The surface this nanobody covers is a patch of helices and adjoining loops on MlaB, a component of the Mla ABC-type transporter from Panacagrimonas. None of the binders here has been made or assayed, so every structure and binding effect is a prediction.

The target sequence is: MIEGELTFASVRDWLARADELASQDRVDLAKVSKVDSAGAAFLLELTRRAAKNGSRQVEFINASQALRGLLEFLQIDDALKLA

The starting nanobody is: QVQLVESGGGLVQAGDSLRLSCAASGRTRSIIAIAWFRQAPGKEREFVAAIDTVVGSTYYADSVRGRFTISKDNAKNTVNLRMNSLKSEDTAIYYCAAQALGGRGLGNDGDGADYWGQGTQVTVSS

Backbone model:
């Protein structure tokens, strides 16, 4: 689970857990309170790590409308499995 | 390819202000953040400030919060760092760095930056 900010300021801490998160079938985003472009890029990094590790794919659930809009603007919504 | 060029460095007195600029050129469409790092003689490179170039959010190291302001000038395609109330411990080479969307993300020392400028010297004398 990811909670709180998913932003430039917080991604450094989330990167320390990236392998753990990328090993999960599903990552719940319901408690993400704030996002920016670095946060969106982190989700892409999780997807990349999962693909490298046994061709897995992480499903991101409960993404906010703000996050979905940002992913679409950055043109990476197709690269992620969003539920 | 993206090129970053810093400008605005120089020699100033403690208490003075300076404005650094980071001009970005080339294929800048993928850039999502521009950050400033600095390295003083004998020290590790450290994070100073960053701006998300898509949504506009700004971030500062504690040592400069309240004194430095990062901003983006869309007309000139530059990111500026206004440095107020300069201290001798602000003396360093200042580098701008950029993170691309597909990059790994910027660490505290800039590890993972996709592009770097050459640096500009700031010297603060007491």
């Amino acid at each position: 689970m990811i909670e709180g900010e998913l932003t430039f300021a917080s991604v450094r801490d989330w990167l320390a857990r990236a392998d753990e998160l990328a090993s999960q079938d599903r990552v719940d985003l319901a408690k993400v309170s704030k996002v920016d472009s670095a946060g969106a890029a982190f989700l892409l990094e999780l997807t990349r790590r999962a693909a490298k590790n046994g061709s897995r794919q992480v499903e991101f659930i409960n993404a906010s409308q703000a996050l979905r809009g940002l992913l679409e603007f950055l043109q990476i919504d197709d690269a992620l499995k969003l539920a | 390819q993206v090129q970053l060029v810093e400008s605005g460095g120089g020699l100033v007195q403690a208490g003075d202000s300076l404005r650094l600029s980071c001009a970005a050129s080339g294929r800048t469409r993928s850039i999502i953040a521009i950050a400033w790092f600095r390295q003083a003689p004998g020290k590790e490179r450290e994070f100073v400030a960053a701006i998300d170039t898509v949504v506009g959010s700004t971030y500062y190291a504690d040592s400069v919060r309240g004194r430095f302001t990062i901003s983006k000038d869309n007309a000139k395609n530059t990111v500026n760092l206004r440095m107020n109330s300069l201290k001798s411990e602000d003396t360093a080479i200042y580098y701008c760095a950029a993170q691309a969307l597909g990059g790994r993300g910027l660490g505290n020392d800039g590890d993972g930056a996709d592009y770097w400028g050459q640096g500009t010297q700031v010297t603060v004398s007491s």

Numbering runs sequentially along each chain and follows no antibody scheme. Each candidate is built from and compared with the template, the best design up to that point.

What does Y59S do in the binder's CDR2?

It makes a poorer predicted binder. Tyr59 lies along the target's Thr7, Phe8 and Ala9 and hydrogen-bonds to the target's Asp36, while serine only grazes Phe8. Serine keeps a hydroxyl but probably lacks the reach to use it, and it has no ring to cover the loop.

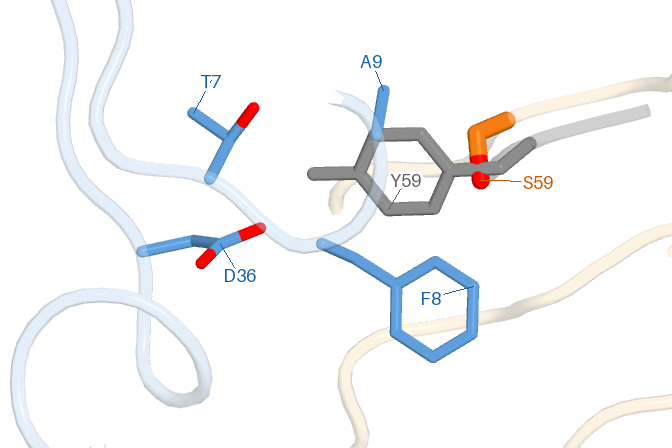
Y59S, with the old side chain gray, the new one orange and the target's Thr7, Phe8, Ala9 and Asp36 blue. Each close-up shows one of several predicted models, with close polar atoms joined by dashes; the discussion ignores those that don't recur across predictions.

How does I32V fare in CDR1?

This candidate is expected to be a much weaker binder. Ile32 rests against the target's Ser37, and with valine the complex cannot be modelled with confidence. Removing one carbon may loosen a close fit, though that contact alone hardly explains so large an effect.

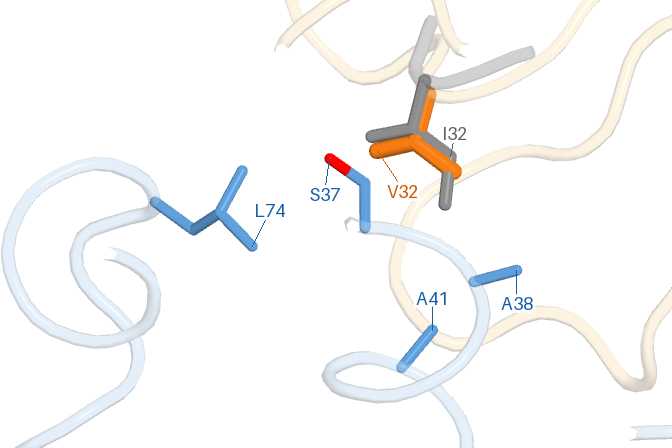
I32V beside the target's Ser37, Ala38, Ala41 and Leu74.

What comes of V54I in CDR2?

Predicted binding is about the same, and the template stays. Isoleucine meets the same target residues as valine: Ser37, Phe73 and Leu74. This largely hydrophobic spot seems to accept an extra carbon without rewarding it.

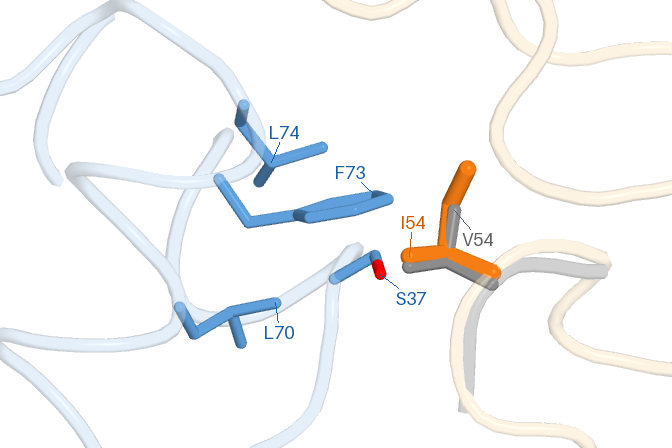
V54I with the target's Ser37, Leu70, Phe73 and Leu74.

What about Y59P?

The result is a far poorer predicted binder, with no dependable placement on the target. Proline can reproduce neither tyrosine's cover of the target's Thr7, Phe8 and Ala9 nor its hydrogen bond to Asp36. It may also distort the binder's strand, which could explain why it does worse than serine.

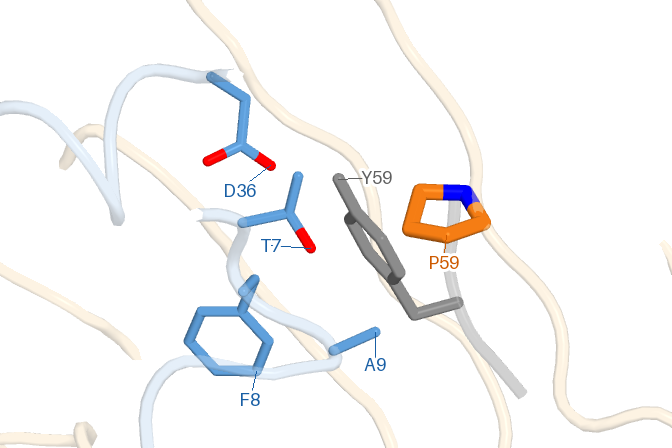
Y59P near the target's Thr7, Phe8, Ala9 and Asp36.

What happens with G107F+G110E in CDR3?

The candidate is expected to be a stronger binder, and it becomes the template. Gly107 only brushed the target's Arg12, whereas Phe107 settles against the target's Leu15, Ala41, Phe42 and Glu45. Gly110 had no lasting contact, and Glu110 makes a backbone hydrogen bond to Arg12. Elsewhere in the binder, Leu106 gains the target's Ala38 and Asn108 loses its hydrogen bond to Arg12.

Covering a mostly nonpolar helical surface with an aromatic ring is a plausible source of the gain, but the mutations arrive together and neither can take the credit alone.

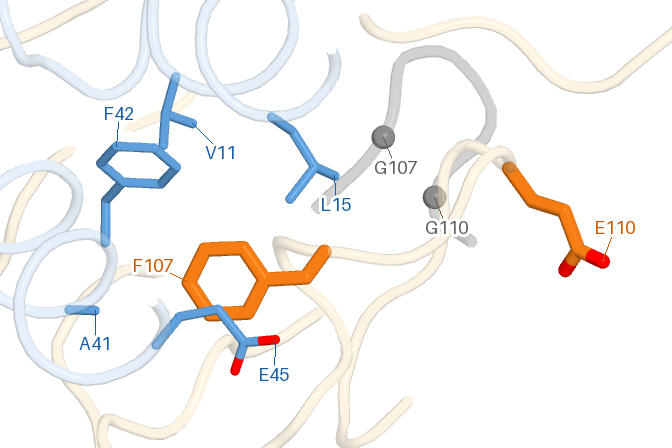
G107F+G110E, with the old binder laid onto the new pose, near the target's Val11, Leu15, Ala41, Phe42 and Glu45.

How does D52N work out in CDR2?

It gives a much poorer predicted binder, whose position on the target is uncertain. Asp52 sits against the target's Ser37 and hydrogen-bonds to both its side chain and its backbone, despite the like charge of the target's Asp36 nearby. Asparagine would relieve that repulsion, but it trades an oxygen that accepts hydrogen bonds for a group that donates them. The bonds to Ser37 seem to matter more than the repulsion.

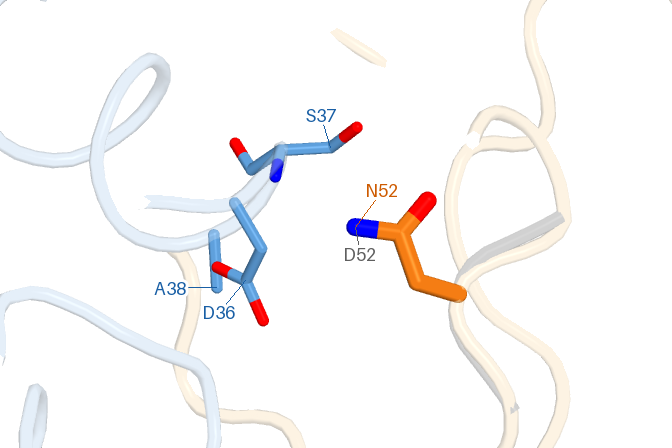
D52N, laid onto the earlier design's pose, by the target's Asp36, Ser37 and Ala38.

What is the effect of L101Y+N108Q in CDR3?

Together they are expected to make a much weaker binder, and no reliable complex emerges. In the template, Leu101 nestles among the target's Ala41, Leu74 and Ile76, while Asn108 only skims the target's Arg12 and Leu15. A bulky ring with a polar tip may suit leucine's hydrophobic site badly, although a share for Gln108 cannot be excluded.

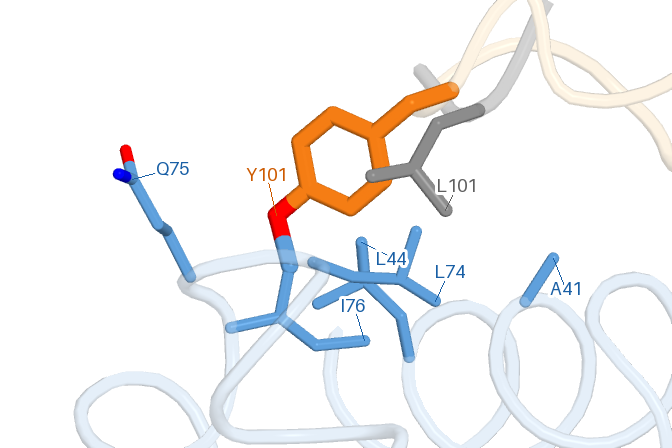
L101Y with the target's Ala41, Leu44, Leu74, Gln75 and Ile76.

And L101F on its own?

This is a far poorer predicted binder. Phenylalanine keeps leucine's contacts with the target's Ala41, Leu74 and Ile76 and adds Leu44, but the surrounding interface shifts. The binder's Phe107, Asn108 and Asp109 pick up the target's Val11, Phe8 and Arg12, respectively, while its Val54, Leu106 and Phe107 lose the target's Leu74, Ala38 and Glu45. The ring may fit only by nudging the binder out of place, a reading that also suits the tyrosine candidate.

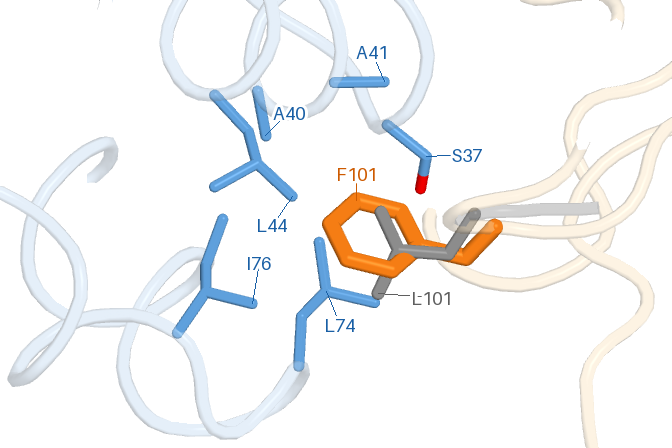
L101F among the target's Ser37, Ala40, Ala41, Leu44, Leu74 and Ile76.

Where does V55R+F107L lead?

It leads to a much poorer predicted binder that cannot be placed with confidence. Val55 in CDR2 touches the target's Asp36, and Phe107 covers the target's Leu15, Ala41, Phe42 and Glu45. Arginine could in principle pair with the aspartate but may be too long for the space, and leucine offers less surface than a ring. Either mutation, or both, could be responsible.

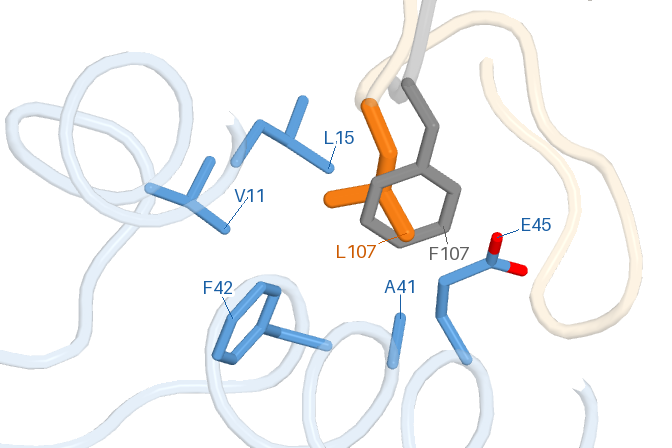
F107L near the target's Val11, Leu15, Ala41, Phe42 and Glu45.

What does V54H bring?

The candidate is expected to be a weaker binder. Histidine keeps valine's contacts with the target's Phe73 and Leu74 but loses Ser37. That the binder's Val55 gains the target's Leu70, and its Asp109 a salt bridge to the target's Arg12, does not make up the difference. Since isoleucine is tolerated, this site probably prefers a branched hydrocarbon to a polar ring.

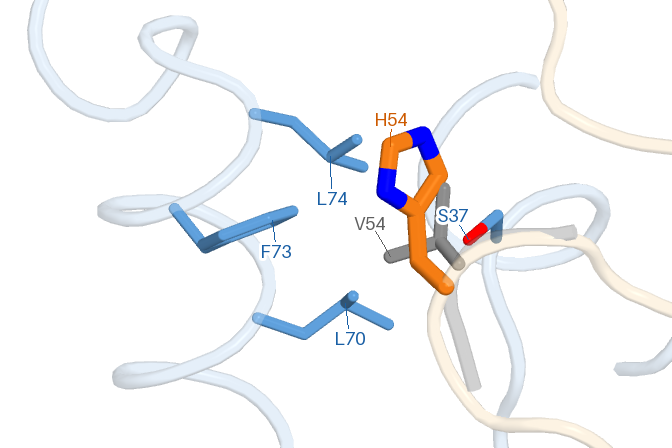
V54H beside the target's Ser37, Leu70, Phe73 and Leu74.

How does D52Y compare with the template?

It is a far poorer predicted binder, and its docking is left in doubt. Tyrosine removes the negative charge near the target's Asp36, but also the compact carboxylate that bonds to the target's Ser37. As with asparagine, losing that group is the likely cost, here perhaps compounded by crowding.

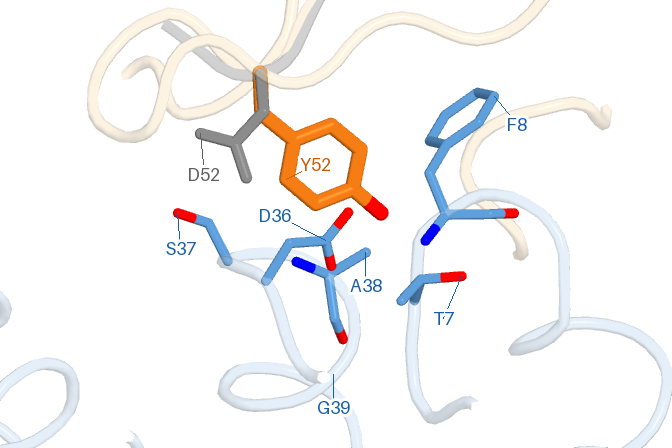
D52Y, laid onto the earlier design's pose, with the target's Thr7, Phe8, Asp36, Ser37, Ala38 and Gly39.

What follows from I32R?

A much weaker binder is expected, with no trustworthy model of the complex. A long, charged side chain replaces the isoleucine that rests on the target's Ser37. Taken with the valine result, this suggests that the position needs a hydrophobic group of quite particular size.

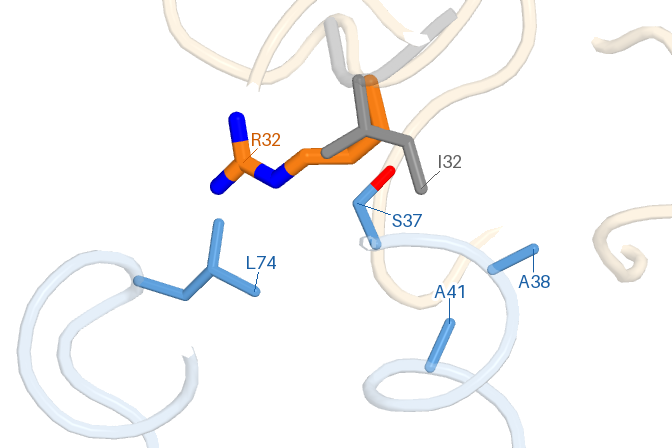
I32R by the target's Ser37, Ala38, Ala41 and Leu74.

What does A33I change in CDR1?

It yields a better predicted binder and is carried forward in the template. Ala33 touched the target's Phe8 in the starting design but has no persistent contact in the template being mutated. Isoleucine reaches that ring, probably filling a gap with nonpolar surface that suits an aromatic neighbor.

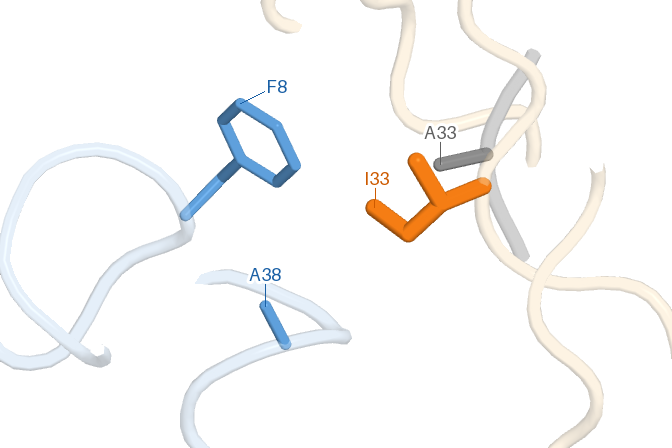
A33I with the target's Phe8 and Ala38.

What is the outcome of I33A+D52L?

The pair makes a much poorer predicted binder, for which no convincing pose is found. Returning to alanine removes the side chain that reaches the target's Phe8, and leucine cannot make aspartate's hydrogen bonds to the target's Ser37. Earlier templates docked with Ala33, whereas the other replacements of Asp52 did not, so D52L is the likelier main cause, though it is not tested alone.

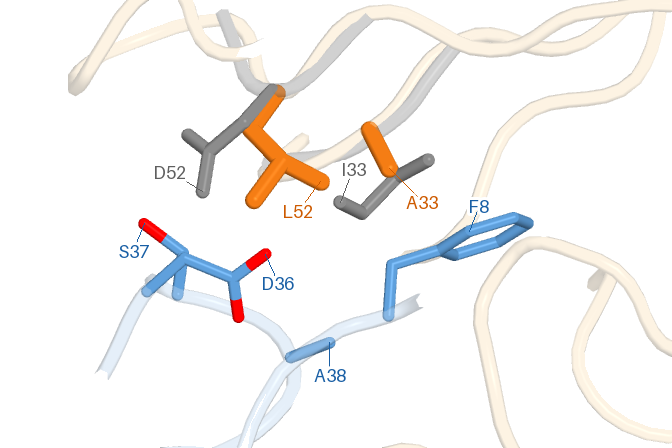
I33A+D52L, laid onto the earlier design's pose, near the target's Phe8, Asp36, Ser37 and Ala38.

How does I32D turn out?

It is expected to be a far weaker binder. Aspartate still touches the target's Ser37, as isoleucine did, while the binder's Ile33 gains the target's Ala38 and its Val54 loses Ser37. These modest shifts say little about the size of the loss. Partly burying a charge is probably costly, and neither aspartate, valine nor arginine reproduces isoleucine's hydrophobic shape.

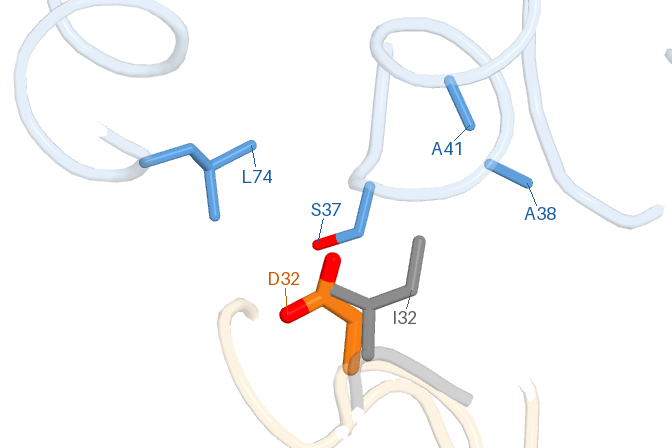
I32D beside the target's Ser37, Ala38, Ala41 and Leu74.

What do the CDR3 mutations G103P+R104N do?

They give a poorer predicted binder. Gly103 makes a backbone hydrogen bond to the target's Arg48, which proline reduces to a glancing touch, and position 104 only brushes Arg48 as either arginine or asparagine. The binder's Ile33 and Phe107 gain the target's Ala38 and Val11, respectively. The lost bond or a stiffer loop may be the cost, but the effects of the mutations cannot be separated.

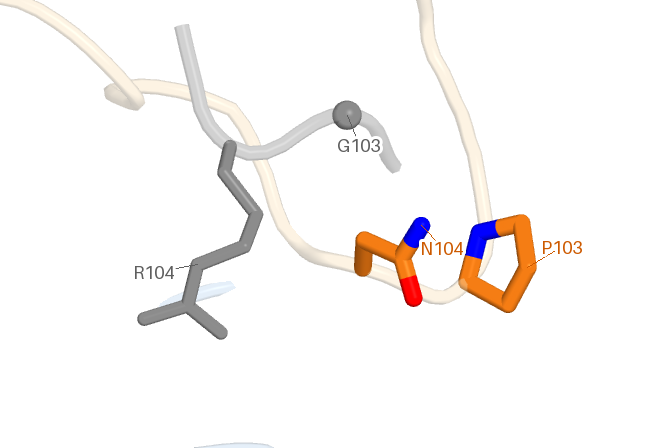
G103P+R104N, with the old binder laid onto the new pose and no target residue close enough to be drawn.

What is the result of V55Y?

This candidate is expected to be a much weaker binder. Tyrosine keeps valine's contact with the target's Asp36 and extends to the target's Leu70, while the binder's neighboring Val54 loses the target's Ser37. The contacts alone do not account for the drop. A large side chain may strain the tip of CDR2, which would also fit the candidate that carried arginine here.

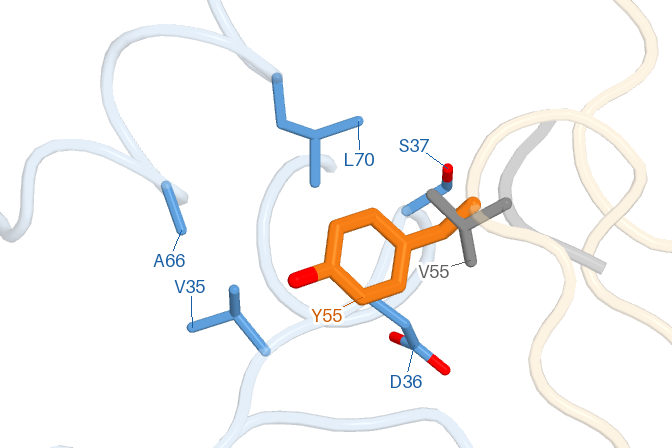
V55Y with the target's Val35, Asp36, Ser37, Ala66 and Leu70.

How does Q99Y play out in CDR3?

The candidate is a better predicted binder and takes over as the template. Gln99 made only fleeting contact with the target's Ala41, whereas tyrosine lies against the target's Phe8. The binder's Ile33 also gains the target's Ala38, and its Val54 loses Ser37. An aromatic partner probably helps enclose Phe8, which the binder's Ile33, Phe47, Ala50, Tyr59 and Leu106 also touch.

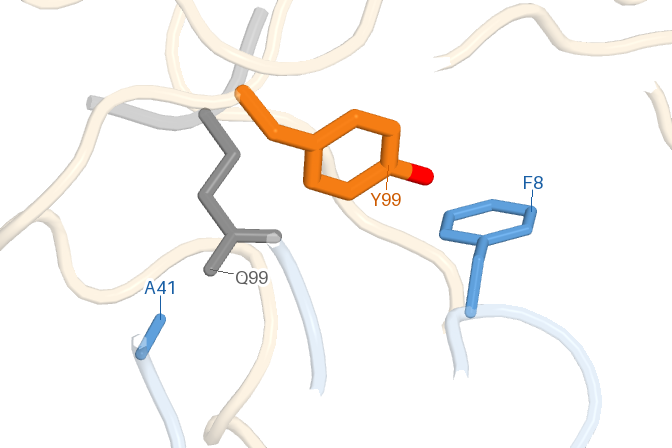
Q99Y near the target's Phe8 and Ala41.

What about Y99D?

It is expected to be a weaker binder, so Tyr99 stays. Aspartate loses tyrosine's contact with the target's Phe8 and finds no stable partner, and the binder's Ile33 lets go of the target's Ala38. Like glutamine, a polar side chain without a ring seems to offer this hydrophobic spot little.

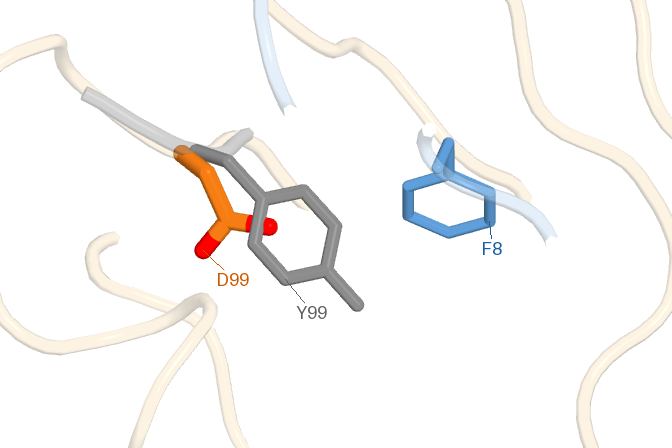
Y99D beside the target's Phe8.

Which design comes out best overall?

It is the one carrying A33I+Q99Y+G107F+G110E, a far better predicted binder than the starting nanobody, with a confidently modelled interface.

Its sequence is: QVQLVESGGGLVQAGDSLRLSCAASGRTRSIIIIAWFRQAPGKEREFVAAIDTVVGSTYYADSVRGRFTISKDNAKNTVNLRMNSLKSEDTAIYYCAAYALGGRGLFNDEDGADYWGQGTQVTVSS

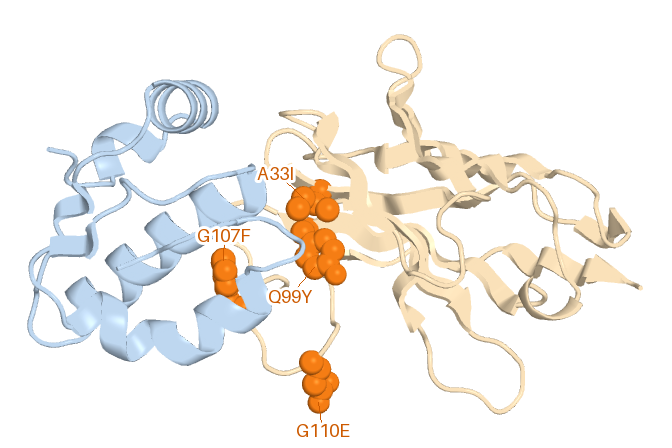
The whole final complex, with the target pale blue, the binder pale orange and the side chains that differ from the start as orange spheres.

What does this target want from a binder?

The predictions favor a nonpolar enclosure around the target's Phe8, built from the binder's Ile33, Phe47, Ala50, Tyr59, Tyr99 and Leu106. Enlarging position 33 to isoleucine and placing tyrosine at 99 each improve predicted binding, and Tyr59 also supplies a hydrogen bond to the target's Asp36. At the target's Ser37, the predictions favor the binder's Asp52 for hydrogen bonding, despite the like charge nearby, and Ile32 for its shape.

Along the helices, they favor moderately sized aliphatic side chains: valine or isoleucine at binder position 54 against the target's Phe73 and Leu74, valine at 55 by Asp36 and Leu70, and leucine at 101 against Ala41, Leu74 and Ile76. The binder's Phe107 covers the target's Leu15, Ala41, Phe42 and Glu45, though its predicted benefit is established only together with Glu110.

The predictions argue against replacing the binder's Ile32 or Asp52, removing the rings at 59 or 99, introducing rings at 54, 55 or 101, and making the paired G103P+R104N change. Added bulk appears to help where it fills unused space, and to cost predicted affinity where the fit is already close.